A binder for this site on the MIP18 family-like domain-containing protein from Nitrobacter faced a mixed chemical problem: a strand edge with backbone hydrogen bonds to satisfy, nonpolar side chains beside it, and both acidic and basic residues around the rim.

Target sequence: MMDDANIAGTESVSPVGADAADAVNRPPSIPTDEMERMGEGIVGALKTVYDPEIPADLYELGLIYKIIIDDDRMVNIEMTLTSPACPSAAELPGQVKNAVAGVSGVRDAKVAIVWEPPWDPSRMSDEARTVLNMW

Starting minibinder, 78 residues: PEEEEEIRNLEFYLYLPADEDGRRKLVIVRNAHIREFLRELGVEVSESDSFLELYRKFLEKGEEMEKENPDARFRVRR

The predicted pose of the binder on its target:
Amino acid sequence: MMDDANIAGTESVSPVGADAADAVNRPPSIPTDEMERMGEGIVGALKTVYDPEIPADLYELGLIYKIIIDDDRMVNIEMTLTSPACPSAAELPGQVKNAVAGVSGVRDAKVAIVWEPPWDPSRMSDEARTVLNMW
Amino acid sequence: PEEEEEIRNLEFYLYLPADEDGRRKLVIVRNAHIREFLRELGVEVSESDSFLELYRKFLEKGEEMEKENPDARFRVRR
Repeated sequence: MMDDANIAGTESVSPVGADAADAVNRPPSIPTDEMERMGEGIVGALKTVYDPEIPADLYELGLIYKIIIDDDRMVNIEMTLTSPACPSAAELPGQVKNAVAGVSGVRDAKVAIVWEPPWDPSRMSDEARTVLNMW
Repeated sequence: PEEEEEIRNLEFYLYLPADEDGRRKLVIVRNAHIREFLRELGVEVSESDSFLELYRKFLEKGEEMEKENPDARFRVRR
């Protein structure tokens, strides 16, 4: 009988998880070699996200200013945009968040748009410049 | 000459020492952003510093941090 999806269960979260071996309130430290592999995975994921105006990925364009991996497996990305007026500006942070959050070992990702320092083309990799024929 | 091109594409990894809760952080910054990062670390940089000078300043700062905080690590990779 499915009569009531209108149960307004407070949070409706299951109070039962798999509570077996969980370490309550203490996230385990990440081994250093795993942290390095997470960094590699995060960079690879960022290379799958493309700027809508410039046919190159955000990482090679130099739009990713910092990647910060915490021991609790949260990842904070500081990034910028090529222009504050870019019509797709609202979509890129979500795409970055989704790409990074899908990396093995990452619990979640948060993306901050920063405007200092302003982006300029000198921040592009040599590969991006070659792809864009800007040499 | 090939080493200089490889250095230009390096990624700078800084393993920050554990905080009061015992949690570490890894910060990854590309060479293109290294000037701003070094300034955040208190390192004096100028617009005229070459990539090699910035790279050496990063290594020197990393050695200072490791002496003061044995849990700190710095690495550079491609």

All structures and binding effects here were computed from modelled interfaces, not measured. Each mutant was built on and compared with the baseline, the best design up to that point. Residues belong to the binder unless marked as the target's.

The first mutant was E11T+A32T. E11, in strand 1, hydrogen-bonded to target Y59, while loop residue A32 lay against target R123 and bonded to it through its backbone. The predicted verdict was essentially unchanged binding, so the baseline stayed. Both threonines preserved those contacts, which may explain the tolerance.

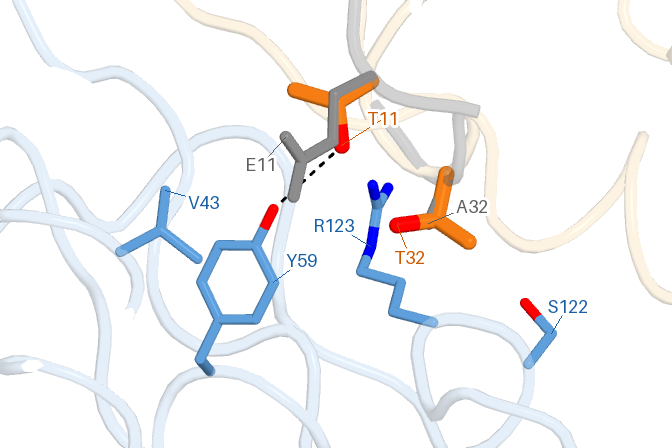
E11T+A32T, with old side chains in gray, new ones in orange, and target V43, Y59, S122 and R123 in blue. Here and below, any dashes link polar atoms that lie close in one sampled model; the text goes by what most predictions agree on, which may be fewer bonds.

In H33Y+F58I, the loop histidine had hydrogen-bonded to target R123 and the backbone of target G62 and I64, whereas F58, in helix 2, had no lasting target contact. The predicted effect was favorable, and this became the baseline. Y33 gave up those bonds and rested against target Y65, K66 and P117. Its larger ring plausibly suited that surface, although neither swap was tested alone.

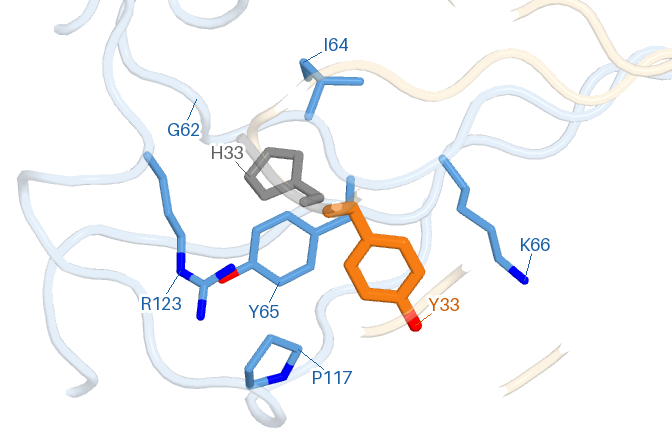
H33Y among target G62, I64, Y65, K66, P117 and R123.

Y13M+R24I replaced a strand 1 tyrosine touching target E36 and a strand 2 arginine that hydrogen-bonded to target T32 and leaned on target D71. In the modelled evaluation, the pair hurt binding and was dropped. I24 kept only the backbone bonds to target D71, and M13 made no consistent contact, so lost side-chain interactions at either position could have been responsible.

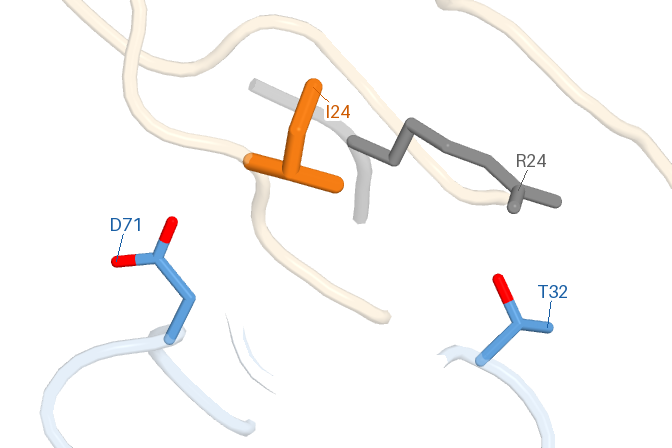
R24I beside target T32 and D71.

E5K+R30F changed a loop glutamate that grazed target D126 and a strand 2 arginine that lay on target Y59 and salt-bridged target E60. Introducing them left predicted affinity about the same, and neither was kept. F30 touched target V43, Y59, I64 and I67 and paired its backbone with target Y65, perhaps offsetting the lost salt bridge.

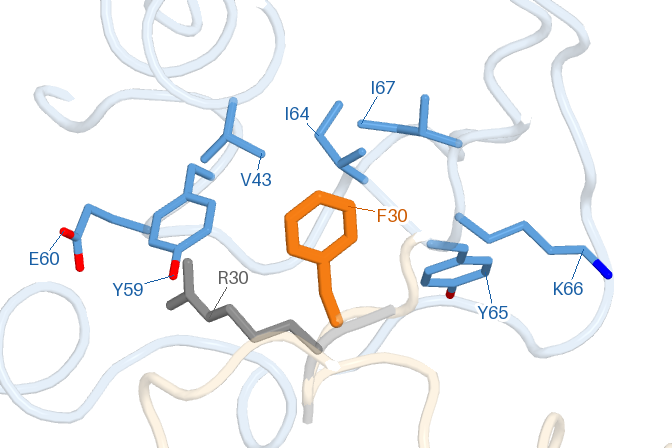
R30F with target V43, Y59, E60, I64, Y65 and I67.

R8K+Y13F altered loop residue R8, which paired with target D126 but sat near the positive target R129, and Y13, which touched target E36. Against the target, the predicted effect was negligible, and the baseline stood. K8 retained the salt bridge and F13 met target E36 and G39, suggesting that a positive charge and a ring were adequate replacements.

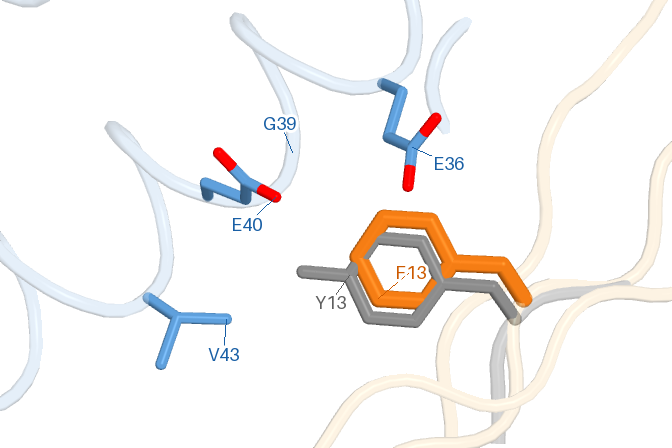
Y13F near target E36, G39, E40 and V43.

L26Y+A32L enlarged two residues: L26, seated against target M35 and I69 in strand 2, and A32, which contacted target G62 and R123. The computed verdict was greatly reduced binding, and the mutant was discarded. Y26 kept its contacts and also reached target E36, while L32 left target G62; salt bridges to target E60 and R123 disappeared. Extra bulk at either site may have shifted the fit.

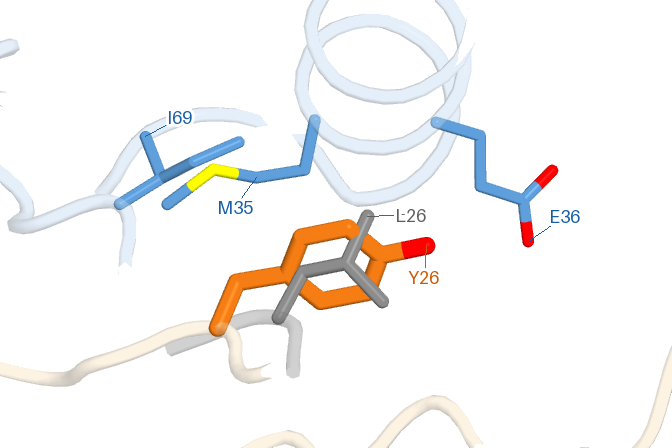
L26Y against target M35, E36 and I69.

I28Y changed a strand 2 residue that nestled against target G39 and I67 and paired with the latter's backbone. Its predicted effect was strongly unfavorable, so I28 stayed. Tyrosine kept the backbone bond but touched target V43 instead of G39. Glycine lets a neighbor approach a helix closely, and the ring was probably too large for that space.

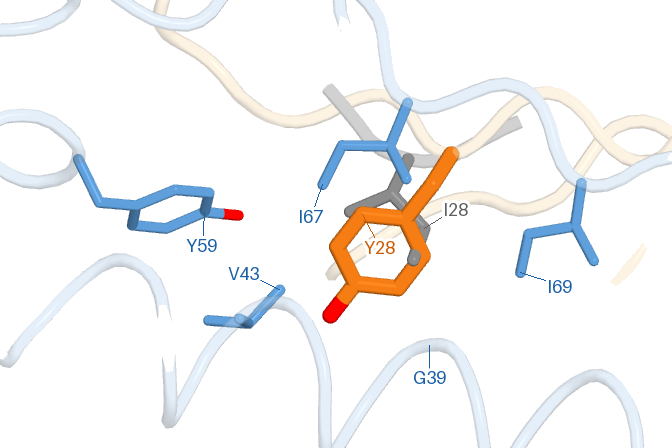
I28Y with target G39, V43, Y59, I67 and I69.

I34L concerned a helix 1 residue with no persistent target contact. On evaluation, it helped predicted binding and joined the baseline. Leucine made no persistent contact either, so the contacts did not explain the gain; altered packing within the binder was one possibility.

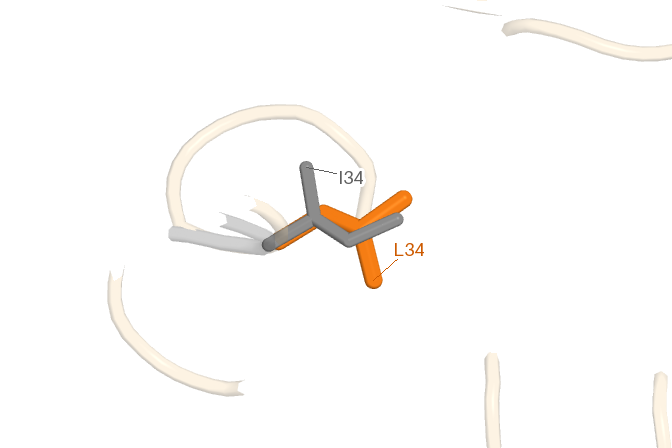
I34L, with no target residue close enough to draw.

R8W+R77T removed two arginines: R8, near the like-charged target R129, and R77, in strand 3, which salt-bridged target E36 and E40. Introducing the pair decreased predicted affinity, and it was set aside. W8 settled against target M124 and S125, but T77 lost touch with the target. Losing the bridges to the acidic helix may have outweighed the new packing.

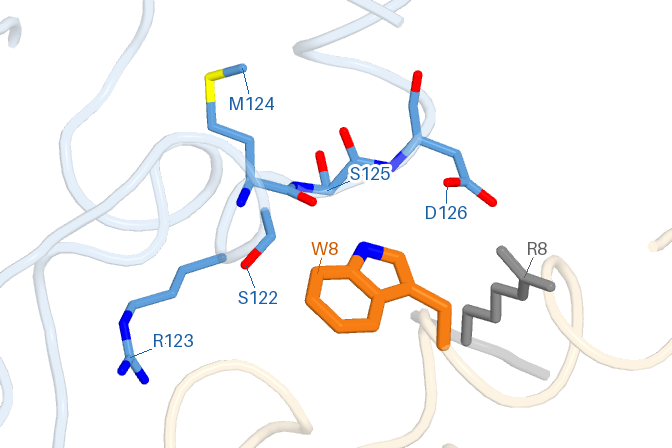
R8W beside target S122, R123, M124, S125 and D126.

In E11P+E36L, E11 had hydrogen-bonded to target Y59, and the binder's E36, in helix 1, had touched target P117 and salt-bridged target R123. Toward the target, this pair was predicted to be highly unfavorable and was rejected. P11 only brushed target Y59, L36 moved to target E116, and A32 lost its bond to target R123. Proline lacks a backbone NH and often distorts strands, so either that or the missing charge could have mattered.

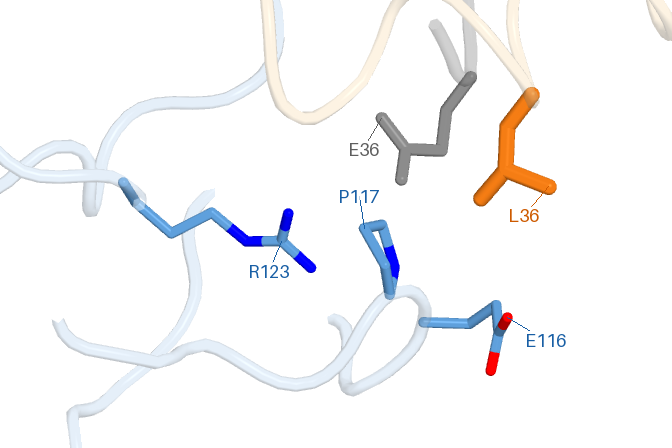
Binder swap E36L near target E116, P117 and R123.

E5N neutralized a loop glutamate lying near the similarly negative target D126. The predicted verdict was little change in binding, and E5 remained. N5 scarcely reached that aspartate, suggesting that any repulsion there had been unimportant.

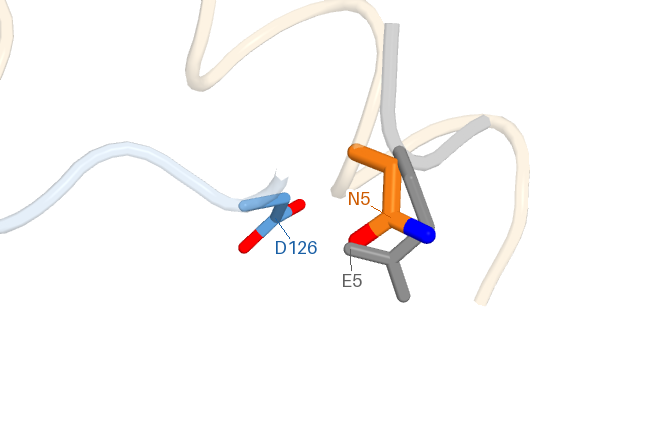
E5N beside target D126.

A32T was then tried alone, where alanine touched target G62 and R123 and bonded to the latter through its backbone. The computed effect was neutral, and alanine stayed. Threonine added a hydrogen bond to the backbone of target R123 but left target G62, and R30 lost its salt bridge. These changes may have cancelled out.

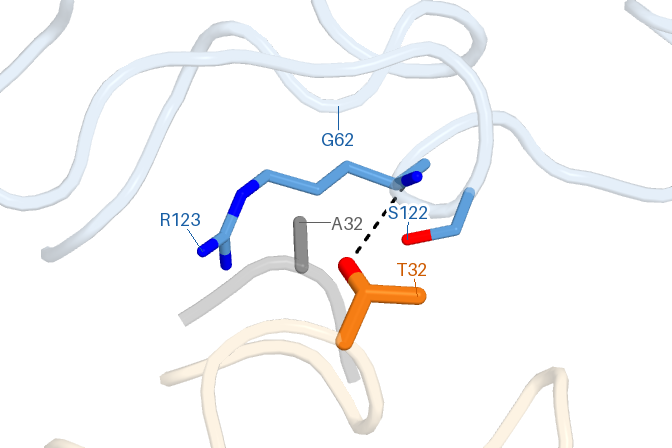
A32T with target G62, S122 and R123.

R30Q+R73A replaced R30, which engaged target Y59 and E60, and R73, a strand 3 residue resting on target T32. When evaluated, the pair helped predicted binding and became the baseline. Q30 lost the salt bridge but hydrogen-bonded to the backbone of both target Y59 and I64, while A73 made no regular contact. A shorter, neutral amide may have fitted those backbone groups well, though its contribution was not separated from that of R73A.

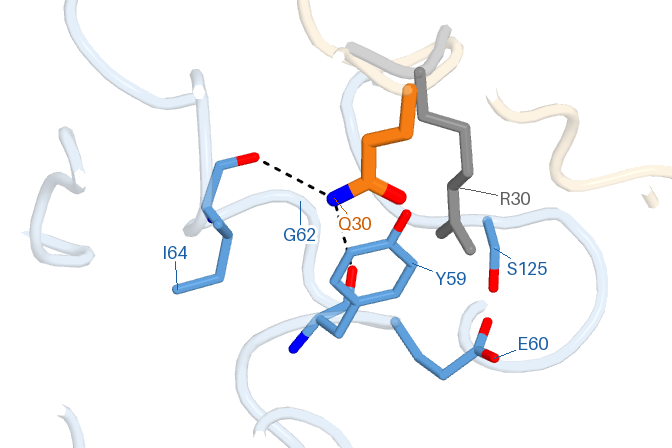
R30Q among target Y59, E60, G62, I64 and S125.

E5R+A32T changed E5, by then without a stable target contact, and A32, still against target G62 and R123. Introducing them lowered predicted affinity, so the baseline held. R5 merely skimmed target D126, and T32 lost target G62. That loss may have contributed, even though R8 regained its salt bridge to target D126.

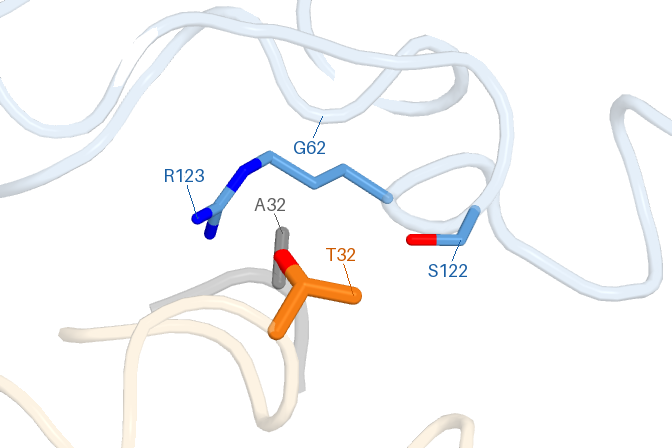
A32T near target G62, S122 and R123.

Q30R+R75L exchanged the glutamine bonded to the backbone of target Y59 and I64 and a strand 3 arginine paired with target E36. Against the target, the prediction was unfavorable, and neither swap was retained. R30 recovered its bridge to target E60 without those backbone bonds, and L75 touched target E36 without complementing its charge. Either loss could have been costly.

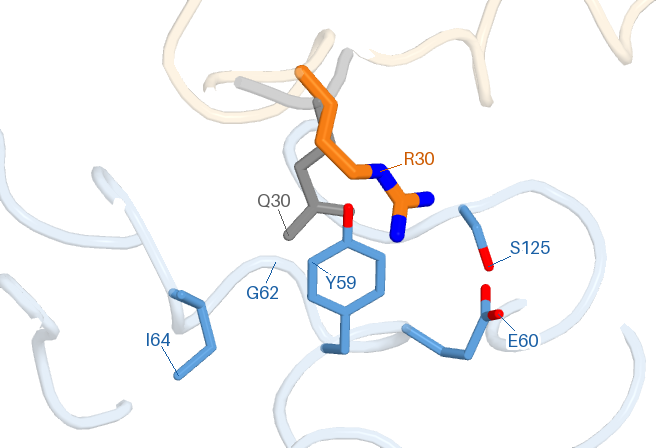
Q30R with target Y59, E60, G62, I64 and S125.

L16M+R75L again replaced the arginine paired with target E36, along with a strand 1 leucine that had no regular target contact. The predicted verdict was sharply reduced binding, and the baseline stayed. M16 remained off the interface, L75 lay against target E36, and K25 lost its bridge to target D70. Two setbacks sharing R75L suggested that its charge mattered, but the swap was never isolated.

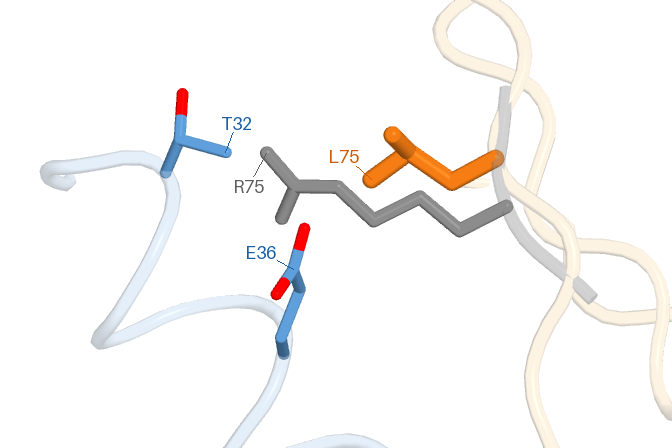
R75L beside target T32 and E36.

A32T was tried alone on the baseline carrying R30Q+R73A, with alanine again touching target G62 and R123. The predicted effect was unfavorable, and alanine was kept. Threonine left target G62 and, unlike in its earlier solo test, gained no bond to the backbone of target R123. Its cost therefore seemed to depend on the surrounding design.

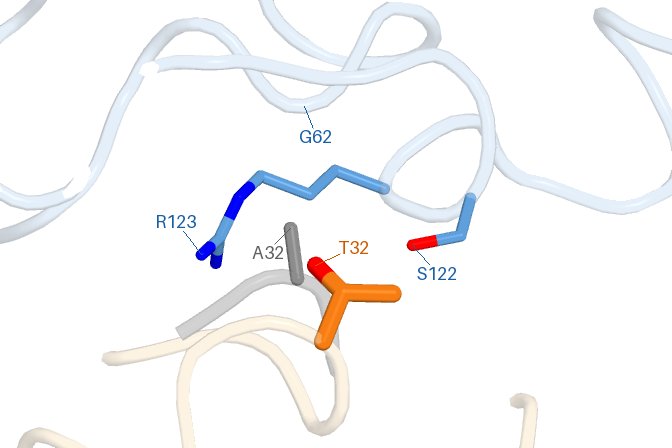
A32T alongside target G62, S122 and R123.

The best design overall carried R30Q+H33Y+I34L+F58I+R73A. It was predicted to bind far better than the start, with a confidently modelled interface.

Final sequence: PEEEEEIRNLEFYLYLPADEDGRRKLVIVQNAYLREFLRELGVEVSESDSFLELYRKILEKGEEMEKENPDAAFRVRR

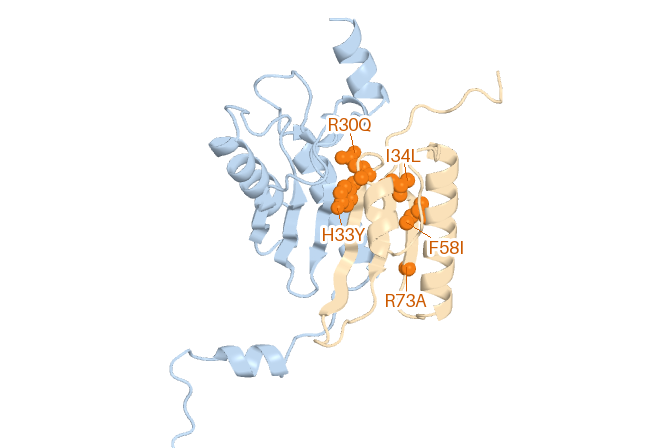
The final complex, with the target pale blue, the binder pale orange, and side chains that differ from the start as orange spheres.

The predictions favored a binder whose strand 2 paired with the target's strand edge, joining the backbones of R24, L26 and I28 to target D71, I69 and I67. Medium-sized aliphatic side chains suited positions 26 and 28. Further along, the favored design had an amide at 30 for the target's backbone, a small residue at 32 beside target G62, and an aromatic ring at 33 against target Y65, K66 and P117, although the swaps at 30 and 33 each arrived with a partner. Leucine was preferred to isoleucine at 34 despite lacking direct contact.

Around the rim, the predictions favored complementary charges: R75 and R77 facing the acidic helix at target E36 and E40, and the binder's own E36 facing target R123. The clearest thing to avoid was tyrosine at 28, and threonine at 32 was neutral at best. Paired swaps also argued, less directly, against added bulk at 26 or 32, proline at 11, and stripping away the rim's salt bridges.